The target is a TIGR02646 family protein from Bacteroidota.

Target sequence: MKYIKKKEAPEFFITDVMGLSKWSEYDSKKKKRLKKYILENEQSHLCCYCEKLITEDKTMSHVEHVKPKSIDLHALTFDYSNLLVSCEGNHFNEIGDNSRYTCGQIKGQDFDEKKFLNPTLIHDISSYFKFDIETGLISSSGKNNVNAEFTYKILNLNGYNNRLAEARKIAKDSLIRNFSQIPLDNRKVMLKNYLSNDSNEFITFLRYVFRDYI

Starting binder sequence: MDKLEKKEKNIKNIMEIMMILFQLDQNLRAYLAARRASGGKGTESEDEIRKIIKYQIEKIFKLIEKLKQ

Every structure and outcome here is a computed prediction, and none has been checked by experiment.

## Candidate 1: Lys41

We begin with arginine in place of the binder's Lys41, a loop residue that just grazes the target's Glu94. Binding under this swap is predicted to be impaired, so the starting design remains the running best. Arginine keeps the charge and the marginal contact, leaving the drop unexplained.

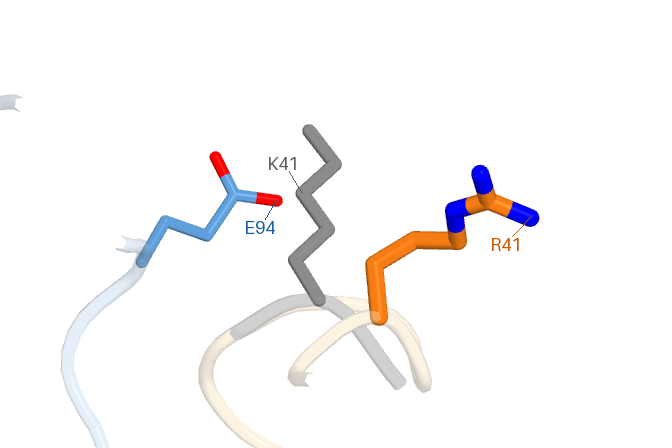
Arginine in place of Lys41 near the target's Glu94, with the old side chain gray, the new one orange and the target blue. Each close-up shows one of several predicted models, with close polar atoms joined by dashes; some don't hold up in repeat predictions, and the text doesn't count them.

## Candidate 2: Asp25, Glu48, Tyr55

Next come asparagine in place of Asp25, glycine in place of Glu48 and methionine in place of Tyr55. On the target, Asp25 forms a salt bridge with Arg177 and a hydrogen bond with Asn178, Glu48 pairs with Lys52, and Tyr55 rests against His45, Leu53 and Thr55.

Of the two, the running best is by far the better predicted binder. The variant finds no reliable placement. Removing acidic partners and an aromatic ring could each hurt, but we cannot separate them.

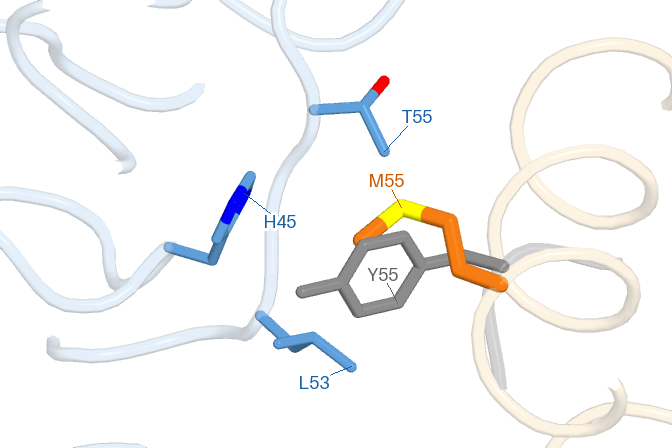
Methionine in place of Tyr55, with the target's His45, Leu53 and Thr55.

## Candidate 3: Asp47

Here we have asparagine in place of Asp47, which brushes the target's Thr59 from helix 2. The swap appears to impair predicted binding and is dropped. Asparagine makes no lasting contact, and others shift: the binder's Lys51 and Tyr55 lose packing against the target's Asp57 and His45, while Glu48 gains a hydrogen bond. The cost may be indirect.

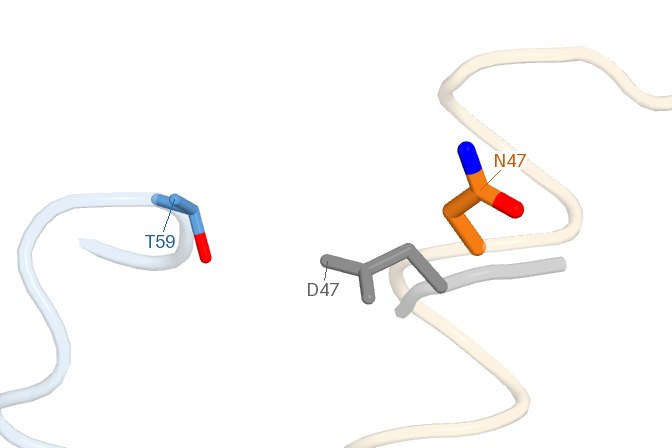
Asparagine in place of Asp47, with the target's Thr59.

## Candidate 4: Tyr31, Thr43, Lys51

Now take isoleucine in place of Tyr31, leucine in place of Thr43 and methionine in place of Lys51. Tyr31 leans on the target's Phe92, and Thr43 has no stable partner. Lys51 lies against the target's Asp57 and Met60, with a salt bridge to Asp57 and a hydrogen bond to Thr59.

Predicted binding is roughly preserved, and the running best stays. Leu43 reaches Phe92 as Ile31 lets go, while Met51 keeps the packing without the polar bonds. Gains and losses may cancel.

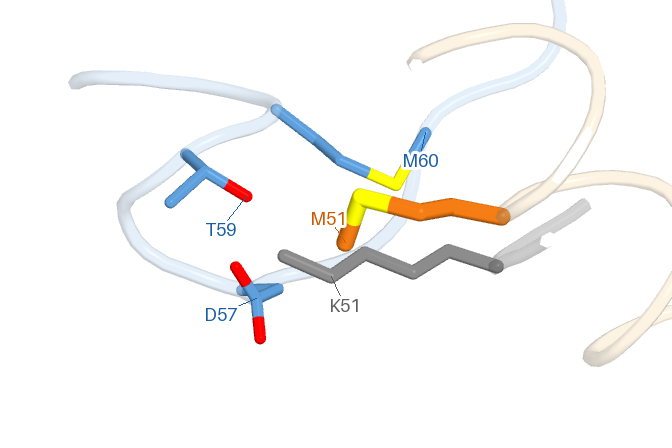
Methionine in place of Lys51, with the target's Asp57, Thr59 and Met60.

## Candidate 5: Met19

Consider phenylalanine in place of Met19, which sits in helix 1 against the target's Tyr194. The better predicted binder of the two is the variant, which becomes the running best. The ring keeps Tyr194 and adds the target's Phe179, Met190 and Asn193. A broad, rigid side chain probably fills this largely hydrophobic patch better than flexible methionine.

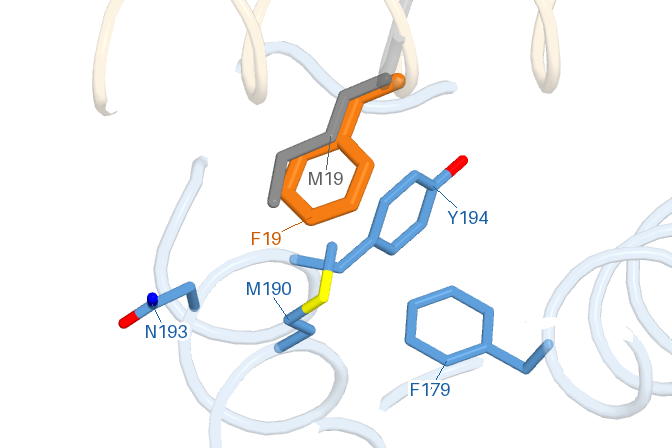
Phenylalanine in place of Met19, with the target's Phe179, Met190, Asn193 and Tyr194.

## Candidate 6: Phe22

One turn along, we have leucine in place of Phe22, which nestles against the target's Asn178, Phe179 and Ile182. This appears to impair predicted binding severely, so phenylalanine stays. Leucine trades Ile182 for Tyr194, and the binder's Phe19 loses the target's Phe179 and Met190. The larger ring may help seat its neighbour as well as itself.

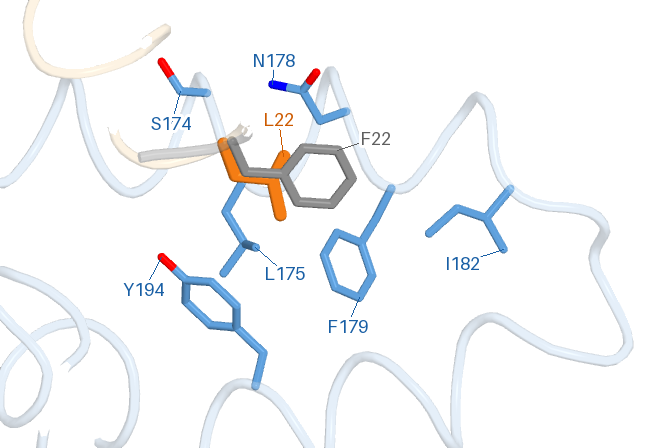
Leucine in place of Phe22, with target residues including Asn178, Phe179, Ile182 and Tyr194.

## Candidate 7: Arg29

Next is lysine in place of Arg29, which lies against the target's Arg177 despite their shared charge. Binding is predicted to be badly impaired, and the swap is dropped. Lysine holds no consistent contact, and nearby the binder's Gln23 and Asp25 lose hydrogen bonds to the target's Glu201 and Asn178. Helix 1 seems to shift, though the contacts do not say why.

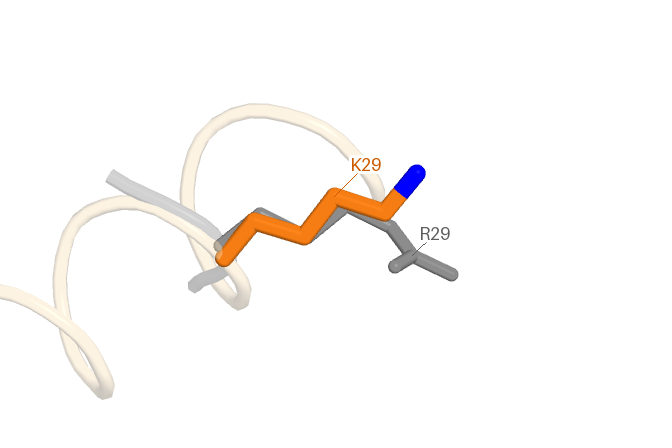
Lysine in place of Arg29, with the old binder laid onto the new pose and no target residue near enough to draw.

## Candidate 8: Phe22, Ala33, Ala34

This candidate has tyrosine in place of Phe22, lysine in place of Ala33 and glycine in place of Ala34. Phe22 sits in the patch around the target's Phe179, Ala33 skims its Ile170, and Ala34 meets its Phe92.

The prediction strongly prefers the running best, and the variant has no dependable pose. A hydroxyl in a greasy patch, a bulky charge and a helix-loosening glycine are all possible causes.

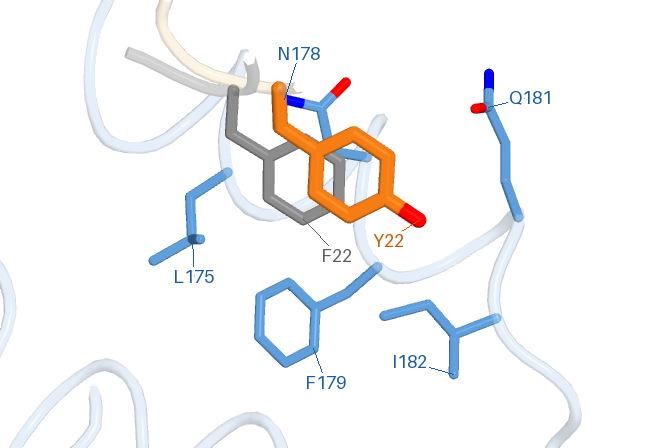
Tyrosine in place of Phe22, with target residues including Asn178, Phe179 and Ile182.

## Candidate 9: Ile52

On helix 2, we have aspartate in place of Ile52, which presses against the target's Met60. The swap appears to impair predicted binding greatly and is discarded. No credible complex emerges, probably because burying a charge against methionine costs hydration with nothing in return.

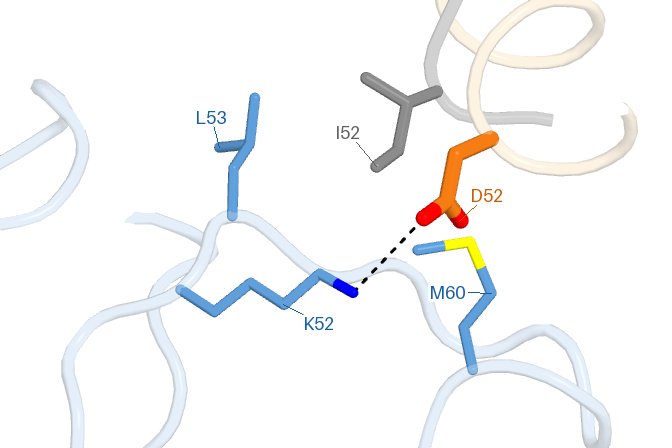
Aspartate in place of the binder's Ile52, with the target's Lys52, Leu53 and Met60.

## Candidate 10: Asn27

Now comes glutamate in place of Asn27, which only grazes the target's Leu53 and Glu201. Predicted binding is improved, and this becomes the running best. Glu27 forms a salt bridge with the target's Lys52, which apparently outweighs the like charge of Glu201 nearby. The binder's Glu44 also gains hydrogen bonds to the target's backbone at Asn93 and Gly96.

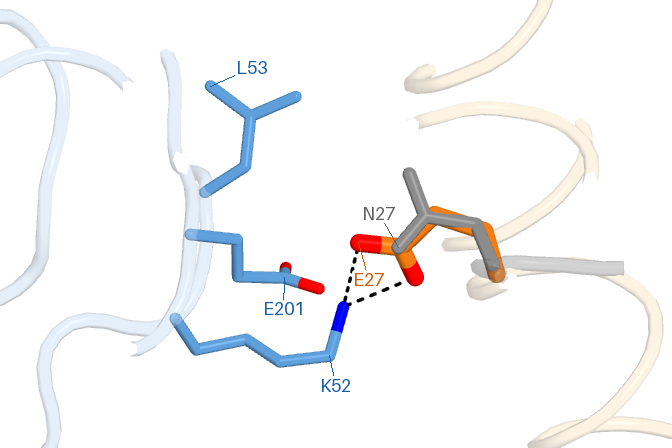
Glutamate in place of Asn27, with the target's Lys52, Leu53 and Glu201.

## Candidate 11: Ser38

Take asparagine in place of Ser38, which rests on the target's Glu94. Neither design is clearly the better predicted binder, so serine stays. Asparagine makes the same contact, suggesting that either small polar residue suits this spot.

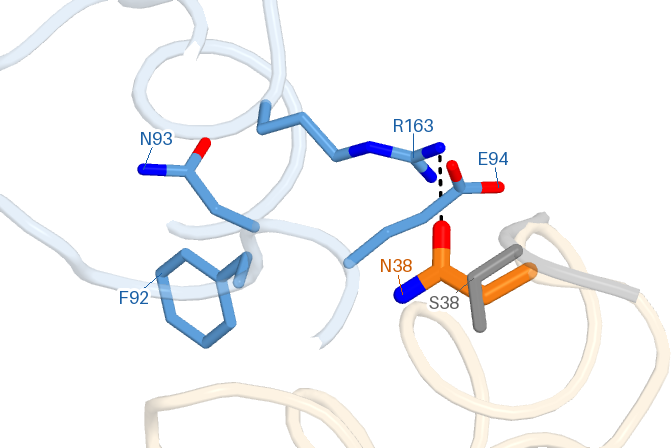
Asparagine in place of Ser38, with the target's Phe92, Asn93, Glu94 and Arg163.

## Candidate 12: Thr43

In the binder's loop, we have glycine in place of Thr43, now lightly touching the target's His91, Asn93 and Ile95. This appears to have little effect on predicted binding and is not kept. Glycine grazes the target's Glu94, the binder's Glu44 loses its new hydrogen bonds, and its Tyr55 gains one to the target's His45. Those loop bonds may therefore be replaceable.

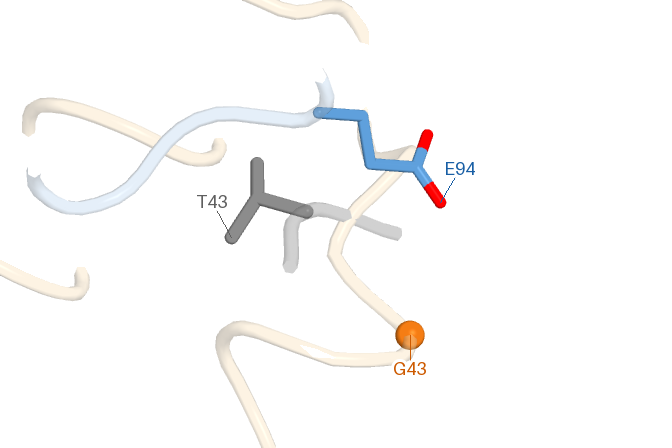
Glycine in place of Thr43 near the target's Glu94, with the old binder laid onto the new pose.

## Candidate 13: Gln23, Ala37, Glu44

Here are serine in place of Gln23, valine in place of Ala37 and serine in place of Glu44. On the target, Gln23 meets Asn200, Ala37 brushes Arg163, and Glu44 lies along Asn90 and Ile95, hydrogen-bonding to Asn90, Asn93 and Gly96.

Binding is predicted to be impaired, and the running best stands. All the new residues make only glancing contact, and the binder's Glu27 loses its salt bridge. The serines may be too short, though no swap is isolated.

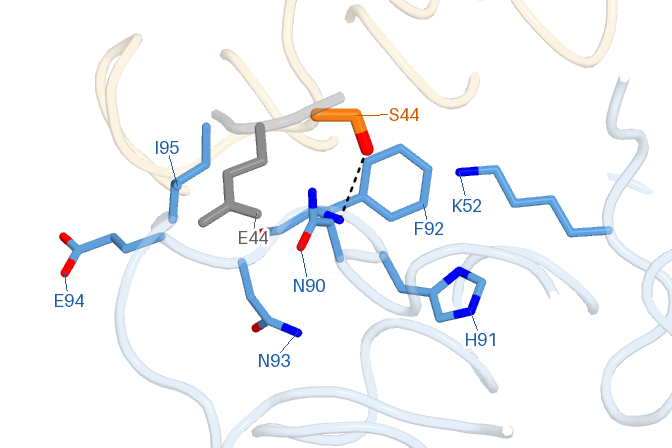
Serine in place of Glu44, with the target's loop from Asn90 to Ile95 and its Lys52.

## Candidate 14: Gln56

Next is aspartate in place of Gln56, which lies against the target's Leu53. The running best is much the better predicted binder and is retained. The variant cannot be placed with confidence. Shorter, charged and less helix-friendly, aspartate is probably a poor cover for leucine.

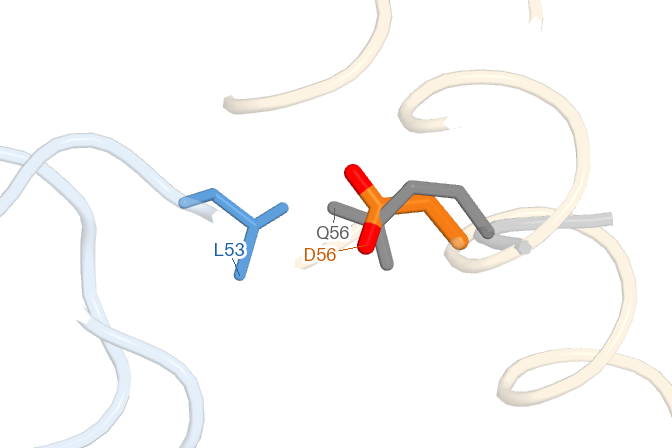
Aspartate in place of Gln56, with the target's Leu53.

## Candidate 15: Arg29

We return to the binder residue beside the target's Arg177, with glutamine in place of Arg29. This appears to leave predicted binding about level, so arginine stays. Glutamine only skims the target's Ile170, Ser174 and Arg177. Arginine's packing thus looks dispensable, and lysine may have fared badly by keeping the repulsion without that packing.

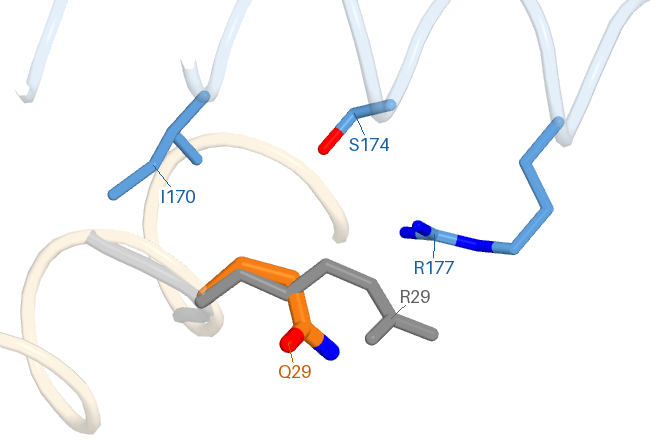
Glutamine in place of Arg29, with the target's Ile170, Ser174 and Arg177.

## Candidate 16: Ala34, Glu44, Tyr55

Now we have leucine in place of Ala34, proline in place of Glu44 and methionine in place of Tyr55. On the target, these touch Phe92, the loop from Asn90 to Gly96, and the patch around Leu53, respectively.

Predicted binding is heavily impaired, and the swaps are dropped. No trustworthy pose remains. Leucine may crowd Phe92, proline cannot donate a backbone hydrogen bond, and methionine again removes a ring, but we cannot apportion the loss.

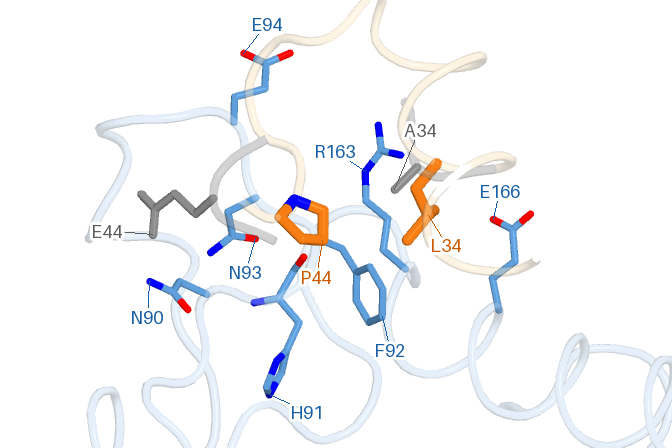
Proline in place of Glu44 and leucine in place of Ala34, laid onto the earlier pose, with target residues including Asn90, Phe92 and Asn93.

## Candidate 17: Gln26, Ala30, Ser45

Consider histidine in place of Gln26, isoleucine in place of Ala30 and glycine in place of Ser45. On the target, Gln26 touches Ala171 and hydrogen-bonds to Glu201, Ala30 meets Phe92 and Ile170, and Ser45 bonds to the backbone of His91.

Of the two, the variant is the better predicted binder, and all three swaps carry forward. His26 keeps glutamine's contacts, Ile30 additionally reaches the target's Ala167, and Gly45 bonds backbone to backbone with its Asn90. The binder's Ala37 and Thr43 gain hydrogen bonds to the target's Arg163 and His91. Fuller packing and a closer loop plausibly help, but the credit belongs to the set.

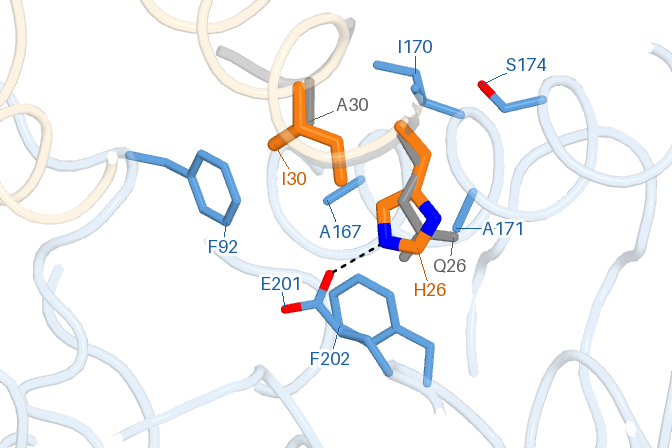
Histidine in place of Gln26 and isoleucine in place of Ala30, with target residues including Phe92, Ala167, Ile170, Ala171 and Glu201.

## Candidate 18: Glu48, Ile49, Tyr55

Here come glutamine in place of Glu48, glutamate in place of Ile49 and histidine in place of Tyr55. On the target, Glu48 touches Met60 and hydrogen-bonds to His91, Ile49 has no regular partner, and Tyr55 covers His45, Leu53 and Thr55.

These swaps appear to make little difference to predicted binding and are not kept. Gln48 bonds to the target's Thr59 backbone and Glu49 pairs with its Lys52, but His55 retains only Thr55. New polar contacts may offset lost packing.

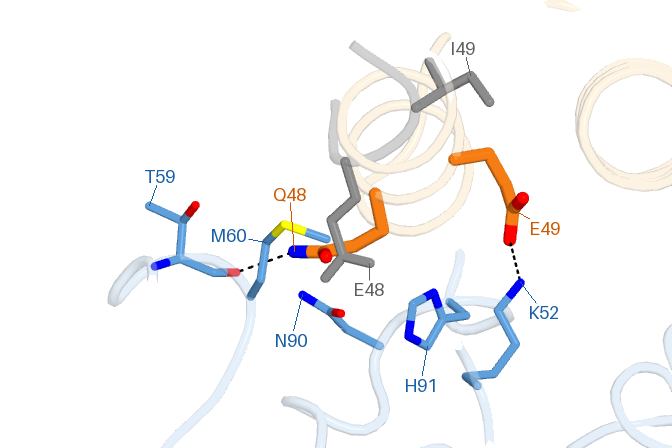
Glutamine in place of Glu48 and glutamate in place of Ile49, with the target's Lys52, Thr59, Met60, Asn90 and His91.

## What this target wants

The overall best is candidate 17, carrying Phe19, His26, Glu27, Ile30 and Gly45. It is predicted to bind far better than the starting design.

Final binder sequence: MDKLEKKEKNIKNIMEIMFILFQLDHELRIYLAARRASGGKGTEGEDEIRKIIKYQIEKIFKLIEKLKQ

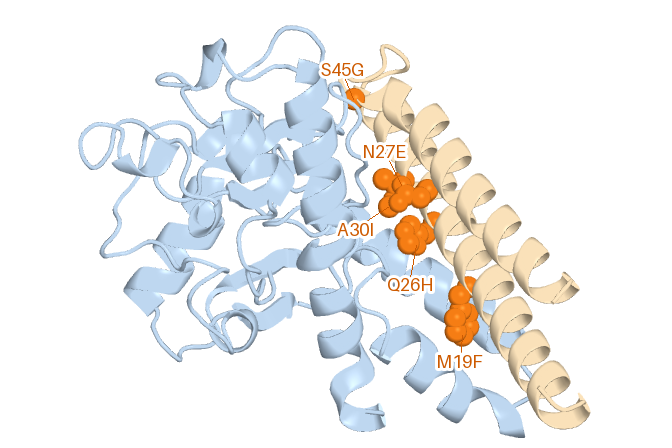
The final complex, with the target pale blue, the binder pale orange and the changed side chains as orange spheres.

On helix 1, the predictions favor phenylalanine at binder positions 19 and 22, against the hydrophobic patch around the target's Phe179, and glutamate at 27, facing its Lys52. They also favor His26, Ile30 and Gly45 as a set, engaging the target's helix around Ile170 and its loop around Phe92. The binder's Asp25 and Glu44 supply polar contacts, though neither is tested alone.

On helix 2, they favor a hydrophobic residue at 52 against the target's Met60, and glutamine at 56 against its Leu53. A ring at 55 looks prudent, on evidence from combined swaps only. Binder positions 38 and 43 allow some latitude, and 29 accepts arginine or glutamine.

Above all, the predictions argue against aspartate at 52 or 56, leucine at 22 and lysine at 29. Even mild-looking swaps at the margins, arginine at 41 and asparagine at 47, carry a predicted cost.